Designing an antibody Fv against a bacterial Trm112 family protein

The target is a bacterial Trm112 family protein, with this sequence: MVAQALLDILVCPESKQELRPAEPGLLARLNGRMAAGTLINRGGEQVKESLEEGLVREDGRLLFPVRQNIPIMLIEEAIPLVD

The starting binder is an antibody Fv: VH: EVQLVQSGAEVKKPGSSVKVSCKASGYTFSNYDISWVRQAPGQGLEWMGEILPLSGVIYYAQKFQGRVTITADESTSTAYMELSSLRSEDTAVYYCAREHAILPIESDYWGQGTLVTVSS VL: NFMLTQPHSVSESPGKTVTISCTRSSGSFRPKFLQWYQQRPGSAPTTVIYRATNRPSGVPDRFSGSIDSSSNSASLTISGLKTEDEADYYCQSLDTSVHAYVFGGGTKLTVL

Computed backbone of the complex, before any changes:
Amino acid sequence: MVAQALLDILVCPESKQELRPAEPGLLARLNGRMAAGTLINRGGEQVKESLEEGLVREDGRLLFPVRQNIPIMLIEEAIPLVD
Amino acid sequence: EVQLVQSGAEVKKPGSSVKVSCKASGYTFSNYDISWVRQAPGQGLEWMGEILPLSGVIYYAQKFQGRVTITADESTSTAYMELSSLRSEDTAVYYCAREHAILPIESDYWGQGTLVTVSS
Amino acid sequence: NFMLTQPHSVSESPGKTVTISCTRSSGSFRPKFLQWYQQRPGSAPTTVIYRATNRPSGVPDRFSGSIDSSSNSASLTISGLKTEDEADYYCQSLDTSVHAYVFGGGTKLTVL
């Protein structure tokens, strides 16, 4: 779980927007697409690990994966949430 | 040691362009955004725009949209700001400054400034 | 789009306390995007407060920052004034709606 103190200072490297933890329902839907082989990140690569946590950008358009409580703040690894 | 070293002072005629460089050293260039800020003689600070190297996105202040071009060359760790169609009110000191790309903790290093004088 | 308004100048005696205000014209301050800069004559600016209330390493604890939501203003407070504090001071924030940094007009602090 990402510490609140870190959430209070992190921003998107693309837009400087604030971030919030992803809800379980969103993670479940994304993991379904991951399991089906249809979840693609911004870098064009297939996401091959399940998402236990994620940080959603303020506008709701992008999710940054969290792995072992570490946010992956790379734009190429981020997952588009709007087609 | 973190340094931002800017190109030297320039004297320009109205209608010309200027390109100021900002060479970064002592840190991983792509981890920090580079902003450009100018200050006319006796006046305050004015933000011109920035480049976000992790995403490659560039933002410009509305006032300068269409006249300013900000670029970066990661291979040389250098950012550039070019201002075109110069006029006398563009006479100012131009600064580059960095900010951490994902932890907006501070503009913690500034270049030394580049004086650009526009006169006929 | 918003503006940040600062008093043009303030002055106070050594050892005293001064407060420099920064009023936002519309919308609320976001603490994450509120900085204060000090600029001595002939020098580039340096950060004295970031994220509304935090001091960078090397900035004395007599510098402090705050936000007053009721008046929509931020404040830089300098206690125990020293002659070396004489400088121009700027507040800055980010307008996330258009992704543009906004500086206040600056405040000249004179230490008499």
């Amino acid at each position: 779980m990402v510490a609140q103190a870190l959430l209070d200072i992190l921003v998107c490297p693309e837009s400087k927007q604030e971030l919030r933890p992803a809800e379980p329902g969103l993670l479940a839907r994304l993991n379904g697409r991951m399991a089906a082989g249809t979840l693609i990140n911004r870098g064009g690569e297939q996401v091959k690990e399940s998402l236990e946590e994620g940080l959603v950008r303020e506008d709701g358009r992008l999710l940054f994966p969290v792995r072992q409580n570490i946010p992956i703040m790379l734009i190429e690894e981020a997952i588009p949430l709007v087609d | 040691e973190v340094q931002l070293v800017q190109s030297g002072a320039e004297v320009k005629k109205p209608g010309s362009s200027v390109k100021v460089s900002c060479k970064a050293s002592g840190y991983t260039f792509s981890n920090y955004d580079i902003s450009w800020v100018r200050q006319a003689p006796g006046q305050g600070l004015e933000w011109m725009g920035e480049i976000l190297p992790l995403s490659g996105v560039i933002y410009y202040a509305q006032k300068f949209q269409g006249r300013v071009t900000i670029t970066a060359d990661e291979s040389t760790s250098t950012a550039y700001m070019e201002l075109s169609s110069l006029r006398s009110e563009d006479t100012a000191v131009y600064y580059c400054a960095r900010e951490h790309a994902i932890l907006p903790i501070e503009s913690d290093y500034w270049g030394q400034g580049t004086l650009v004088t526009v006169s006929s | 789009n918003f503006m940040l308004t600062q008093p043009h100048s303030v002055s106070e005696s050594p050892g005293k306390t001064v407060t420099i205000s920064c009023t936002r014209s519309s919308g609320s301050f976001r603490p994450k995007f509120l900085q204060w800069y000090q600029q001595r004559p002939g020098s580039a600016p340096t950060t004295v407060i970031y994220r509304a209330t935090n001091r960078p390493s090397g900035v004395p604890d007599r510098f402090s920052g705050s936000i007053d939501s009721s008046s929509n203003s931020a404040s830089l407070t300098i206690s125990g004034l020293k002659t070396e504090d004489e400088a121009d001071y700027y507040c800055q924030s980010l307008d996330t709606s258009v992704h543009a940094y906004v500086f206040g007009g600056g405040t000249k602090l004179t230490v008499l």

Numbering is sequential along each chain. The target's site runs from a helix bearing D8 and I9 into a loop spanning L10 to E18, with E58, M73 and I75 nearby. It offers hydrophobic side chains such as I9, V11 and P13 alongside charged ones such as E14, K16 and E18.

All structures and binding effects here are computed, not measured. Each candidate is made from, and compared with, the best design so far, called the baseline.

1. Does heavy-chain L103V + light-chain F33G do anything to binding? Prediction: Yes, it weakens it. In the baseline, heavy-chain L103 rests against target I9 and L10, and light-chain F33 against target V11. The candidate cannot be placed reliably on the target. Both substitutions remove hydrophobic bulk, which may leave this patch poorly covered, and neither is kept.

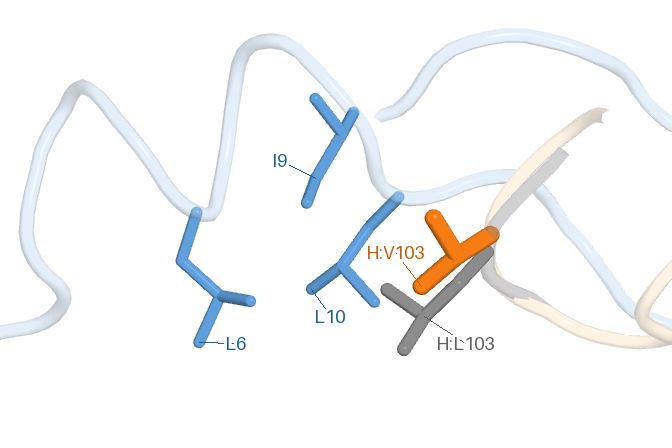
Heavy-chain L103V near target L6, I9 and L10, with the old side chain gray, the new one orange and target residues blue. Dashes in these pictures mark polar contacts in a single prediction; some don't hold up in repeat predictions, and the text doesn't count them.

2. Can I make light-chain F29I without worrying about losing binding? Prediction: Yes, binding should improve. Neither residue touches the target consistently, so the effect is probably indirect, perhaps an adjustment of CDR-L1. Light-chain F33 gains contact with target E18 and light-chain T96 with target Q17, while heavy-chain L103 loses target L10. F29I enters the baseline.

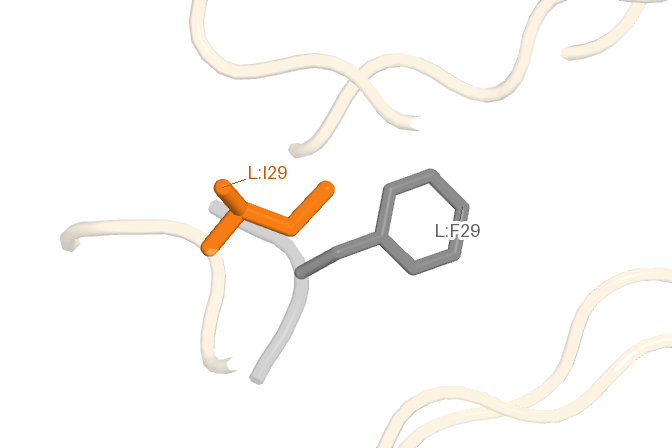
Light-chain F29I, with no target residue close enough to draw.

3. Imagine a binder that differs from the baseline only by heavy-chain D33K. How would its affinity compare? Prediction: Much lower. The aspartate in CDR-H1 forms a salt bridge with target K16. No dependable complex emerges with lysine, plausibly because an attraction becomes a repulsion between positive charges. The baseline stands.

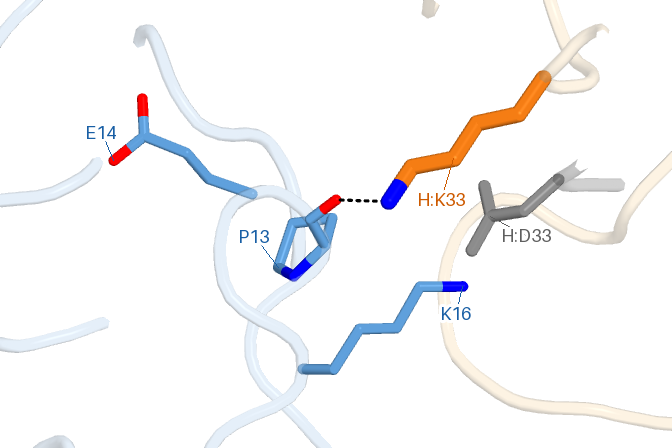
Heavy-chain D33K near target P13, E14 and K16.

4. Is light-chain R30N a gain, a loss or neutral for binding? Prediction: A large loss. The arginine in CDR-L1 forms salt bridges with target E18 and E58. Asparagine is shorter and uncharged, so it probably cannot hold this acidic pair, though the candidate's placement is uncertain. Arginine stays.

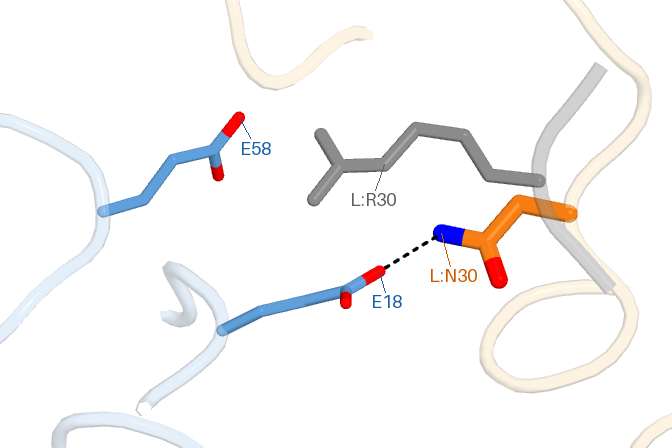
Light-chain R30N near target E18 and E58.

5. True or false: heavy-chain V57Y + light-chain K32Y would cost some binding? Prediction: True, and a great deal. Heavy-chain V57 only grazes target E14, but light-chain K32 pairs with target E18 and hydrogen-bonds to the backbone of target L7, D8 and L10. Losing that network is a likely cause, although the substitutions are not separated and the new contacts are unresolved. Both are dropped.

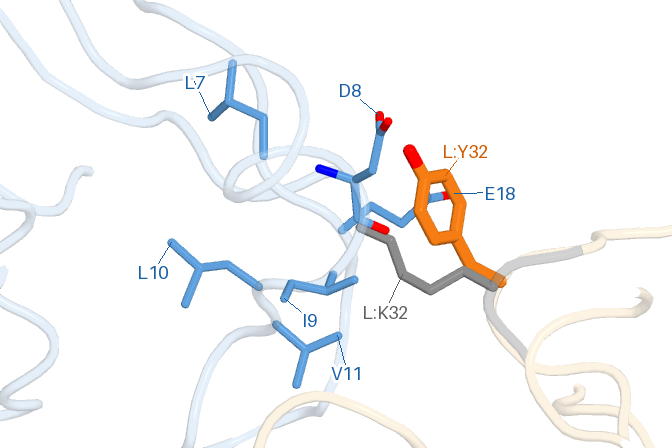
Light-chain K32Y, laid onto the earlier design's pose, near target L7, D8, L10 and E18.

6. If you tried heavy-chain L54W + light-chain T96Q, what would you anticipate for binding? Prediction: A steep decline. Heavy-chain L54 brushes target P13, while light-chain T96 lies against target Q17 and hydrogen-bonds to target E58. Both replacements are larger and might crowd the interface, but with no trustworthy arrangement to inspect, neither can be singled out. The baseline is unchanged.

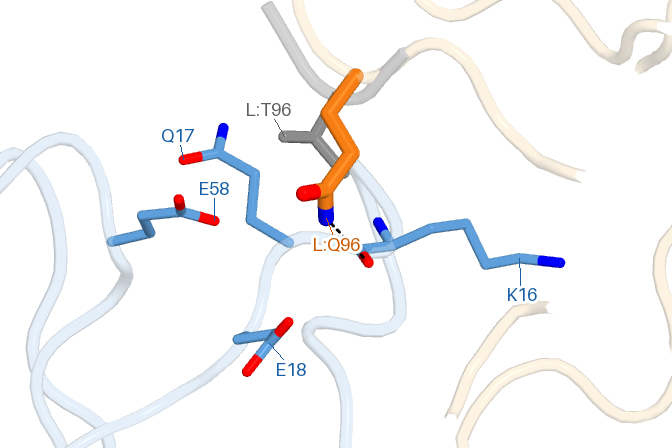
Light-chain T96Q near target K16, Q17, E18 and E58.

7. Does light-chain Y101D affect binding at all? Prediction: Yes, it weakens it. The tyrosine in CDR-L3 hydrogen-bonds to target K16, whereas aspartate makes no lasting contact. An acid might seem a natural partner for lysine, but this one is probably too short to reach. Tyrosine is retained.

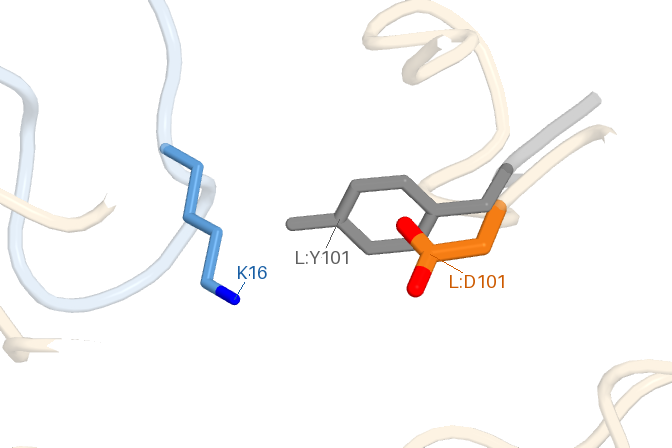
Light-chain Y101D near target K16.

8. Can I make heavy-chain S55A + P104N without losing binding? Prediction: Yes, binding should improve greatly. Heavy-chain A55 keeps contact with target E14 but gives up serine's hydrogen bond to the backbone of target P13. In CDR-H3, proline only skims target I9, whereas N104 sits against it and forms a backbone-to-backbone hydrogen bond. Proline lacks a backbone NH, so replacing it may allow this pairing, though the credit cannot be divided. Heavy-chain H100 also gains a backbone hydrogen bond to target K16, as heavy-chain E99 loses its salt bridge there. Both substitutions are carried forward.

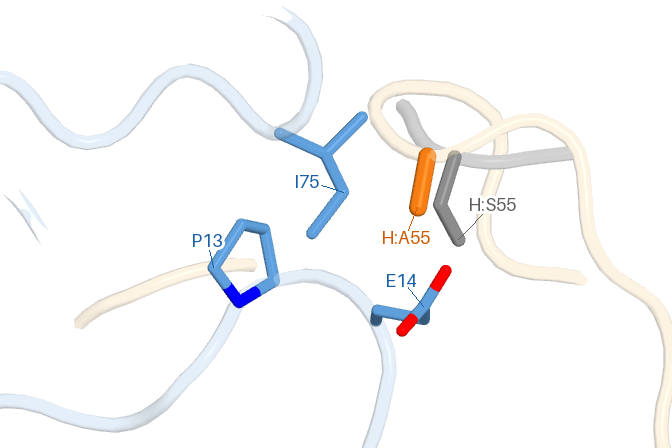
Heavy-chain S55A near target P13, E14 and I75.

9. How would affinity compare if the only change were heavy-chain L103I? Prediction: Roughly unchanged. Leucine and isoleucine both lean on target I9, suggesting that this CDR-H3 position accepts either shape of an equally sized hydrophobic side chain. The baseline keeps leucine.

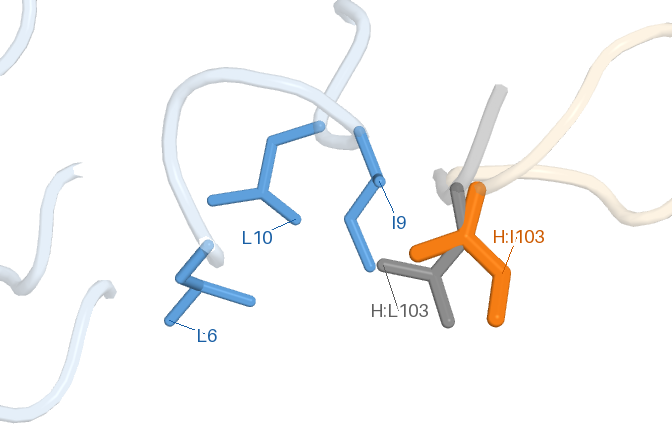
Heavy-chain L103I near target L6, I9 and L10.

10. Would you label heavy-chain D33K + light-chain R30F a gain, a loss or neutral? Prediction: A large loss. The pair removes the salt bridges from heavy-chain D33 to target K16 and from light-chain R30 to target E18 and E58, and no convincing bound structure results. D33K alone was already very damaging, so the share due to phenylalanine is unknown. Neither is kept.

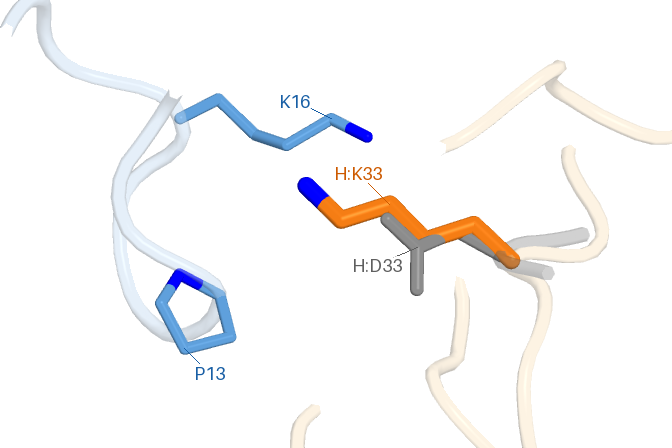
Heavy-chain D33K, laid onto the earlier design's pose, near target P13 and K16.

11. True or false: light-chain F33N + R51W would cost some binding? Prediction: True, much is lost. Light-chain F33 lies against target V11 and E18, and light-chain R51 against target I9. The candidate's position is uncertain. Asparagine may cover less surface than the ring, and rigid tryptophan may fit less easily than flexible arginine. The baseline stands.

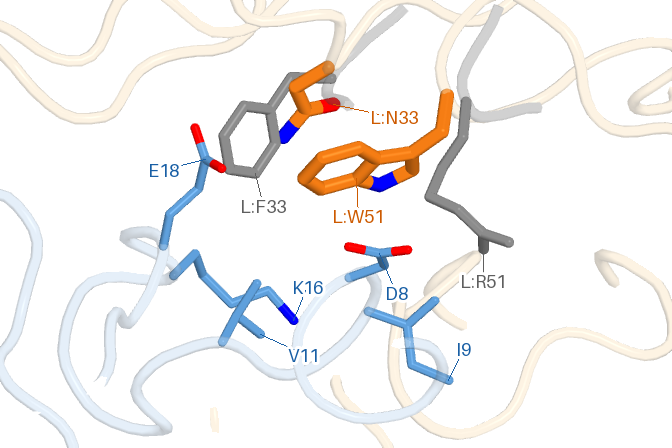
Light-chain F33N + R51W, laid onto the earlier design's pose, near target I9, V11 and E18.

12. What would you expect from heavy-chain D33N + light-chain F33Y? Prediction: An improvement in binding. Heavy-chain N33 only brushes target K16, but heavy-chain E99 regains its salt bridge to that lysine. Light-chain Y33 keeps contact with target E18, trades target V11 for K16, and hydrogen-bonds to the backbone of K16 and E18. The added hydroxyl and the replacement salt bridge may together outweigh the bridge lost with aspartate. Both substitutions join the baseline.

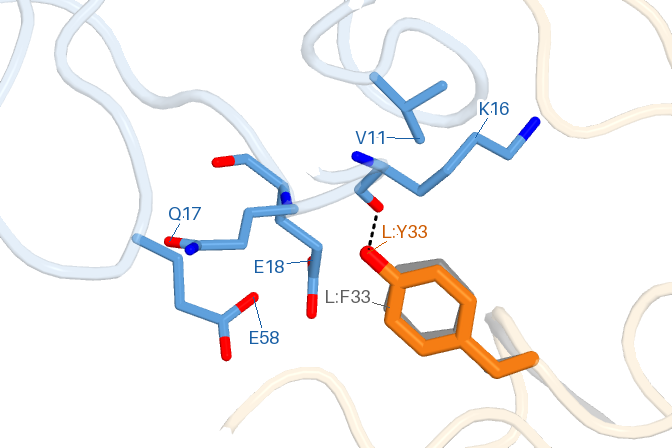
Light-chain F33Y near target V11, K16, Q17 and E18.

13. Does heavy-chain L52M do anything to binding? Prediction: Not really, it is neutral. Leucine in CDR-H2 contacts target E14, and the more flexible methionine reaches target K16 as well. The extra contact brings no evident benefit, so leucine stays.

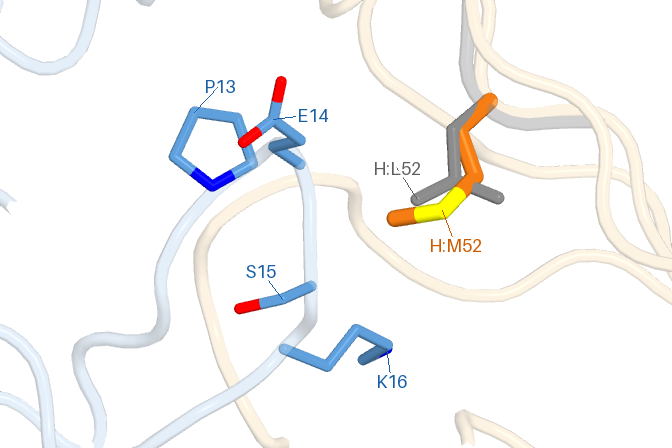
Heavy-chain L52M near target P13, E14, S15 and K16.

14. Can I make heavy-chain N33E without worrying about binding? Prediction: No, binding likely drops sharply. Glutamate turns a marginal contact with target K16 into a salt bridge, and the light chain gains contacts with target L10 and V11. These contacts do not explain the loss. One possibility is that a longer acid is hard to accommodate around a lysine already paired with heavy-chain E99. Asparagine is retained.

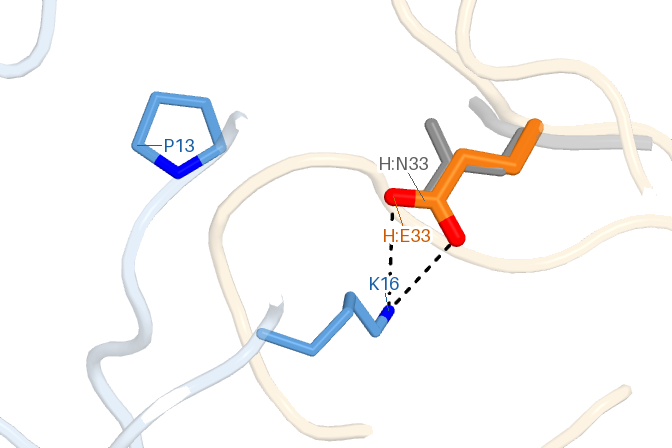
Heavy-chain N33E near target P13 and K16.

15. Imagine the baseline with heavy-chain N104P + light-chain L94Q. How would its affinity compare? Prediction: Much lower. Proline still touches target V11 but loses the backbone hydrogen bond with target I9. Light-chain Q94 hydrogen-bonds to target K16, which leucine only grazed, and heavy-chain E50 gains a salt bridge there. However, hydrogen bonds from heavy-chain H100 and light-chain T96 and H99 disappear. The lost backbone pairing plausibly contributes, and both substitutions are dropped.

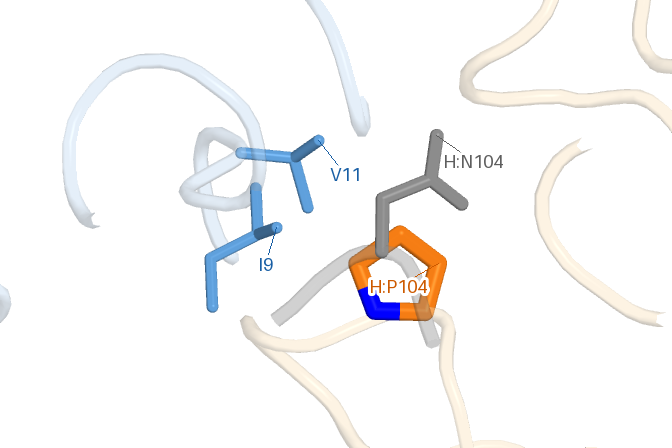
Heavy-chain N104P near target I9 and V11.

16. Is heavy-chain S107T a gain, a loss or neutral? Prediction: Neutral. Neither side chain at this CDR-H3 position has a persistent contact with the target, and the extra methyl group appears to be tolerated. Serine stays.

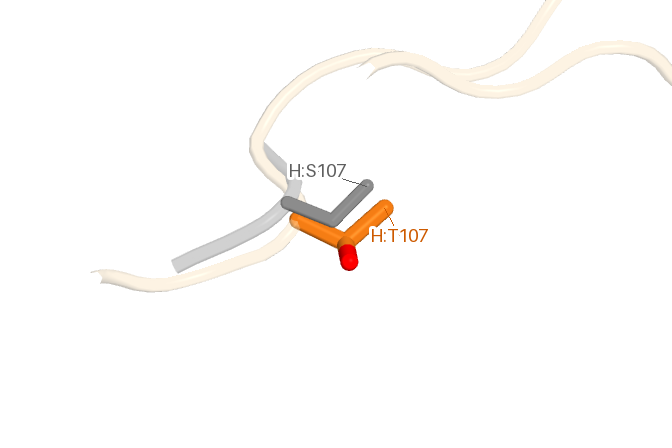
Heavy-chain S107T, with no target residue close enough to draw.

17. True or false: heavy-chain V57L + light-chain Y101E would cost some binding? Prediction: True, binding weakens. Leucine meets target E14 more fully than valine, while glutamate, like tyrosine here, hardly reaches target K16. Heavy-chain E50 gains a salt bridge to that lysine, but heavy-chain H100 and light-chain T96 and H99 lose their hydrogen bonds to target K16, E58 and S15, respectively. Those losses may outweigh the gains. The baseline is unchanged.

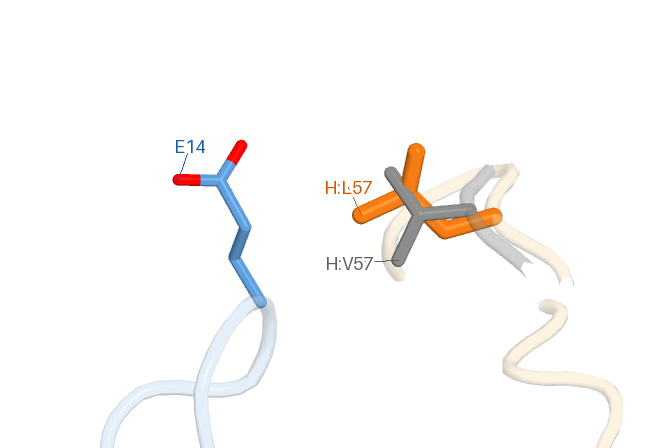
Heavy-chain V57L near target E14.

18. If you tried heavy-chain N104P + I105L, what would you anticipate for binding? Prediction: A steep decline. The binder shifts, and proline meets target R29 instead of pairing with the backbone of target I9 and touching V11. Neither residue at heavy-chain 105 makes a stable contact. Heavy-chain L52, H100 and I102 lose contacts with target E14, K16 and P13, respectively. This again suggests that proline suits the loop poorly, though it is never tested alone. Neither substitution is kept.

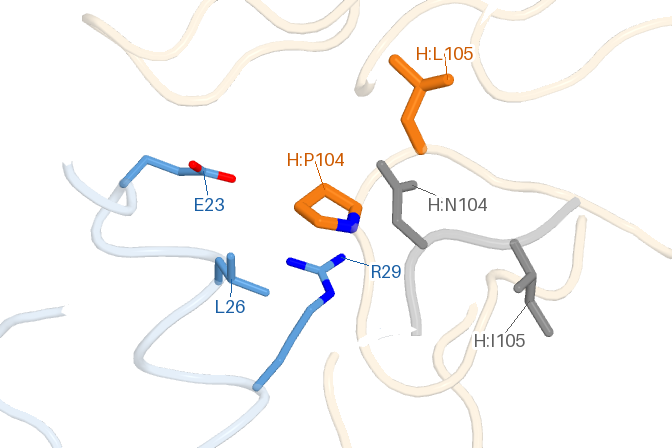
Heavy-chain N104P + I105L, with the old binder laid onto the new pose, near target E23, L26 and R29.

The best design overall is candidate 12, carrying heavy-chain D33N + S55A + P104N and light-chain F29I + F33Y. It is predicted to bind far better than the start, and its interface is modelled with confidence.

Its sequence is: VH: EVQLVQSGAEVKKPGSSVKVSCKASGYTFSNYNISWVRQAPGQGLEWMGEILPLAGVIYYAQKFQGRVTITADESTSTAYMELSSLRSEDTAVYYCAREHAILNIESDYWGQGTLVTVSS VL: NFMLTQPHSVSESPGKTVTISCTRSSGSIRPKYLQWYQQRPGSAPTTVIYRATNRPSGVPDRFSGSIDSSSNSASLTISGLKTEDEADYYCQSLDTSVHAYVFGGGTKLTVL

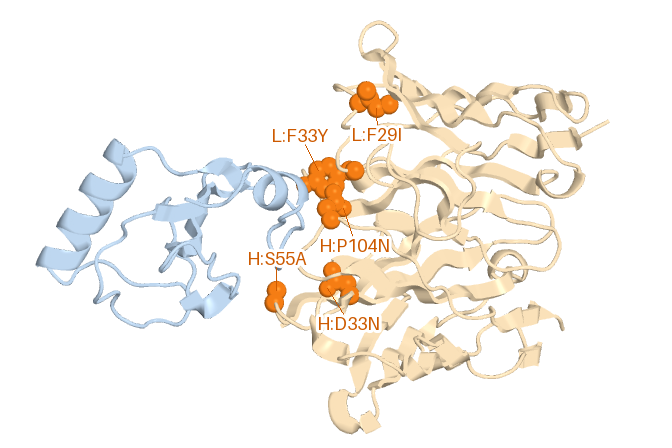
The whole final complex, with the target pale blue, the binder pale orange and side chains that differ from the start as orange spheres.

What does this target want from a binder? The predictions favor a CDR-H3 that pairs with the target's backbone and covers its hydrophobic patch. Heavy-chain I102 bonds to the backbone of target V11 and contacts P13 and M73, while heavy-chain N104 bonds to the backbone of target I9. Either leucine or isoleucine serves at heavy-chain 103.

On the polar side, they favor positive light-chain R30 and K32 facing target E18, with R30 also reaching target E58. Light-chain Y33, T96 and H99 supply hydrogen bonds, and isoleucine at light-chain 29 seems to help indirectly. Target K16 is met by acidic heavy-chain E99 and a backbone hydrogen bond involving heavy-chain H100, while heavy-chain L52, A55 and Y59 surround target E14.

The predictions argue against lysine or glutamate at heavy-chain 33 and against removing the light-chain R30 charge. With evidence partly or wholly from paired substitutions, they also disfavor acids at light-chain 101, replacing light-chain K32 with tyrosine, small residues at light-chain 33, and proline at heavy-chain 104. Another salt bridge to target K16 is no assurance of better predicted binding, especially when existing hydrogen bonds are lost along the way.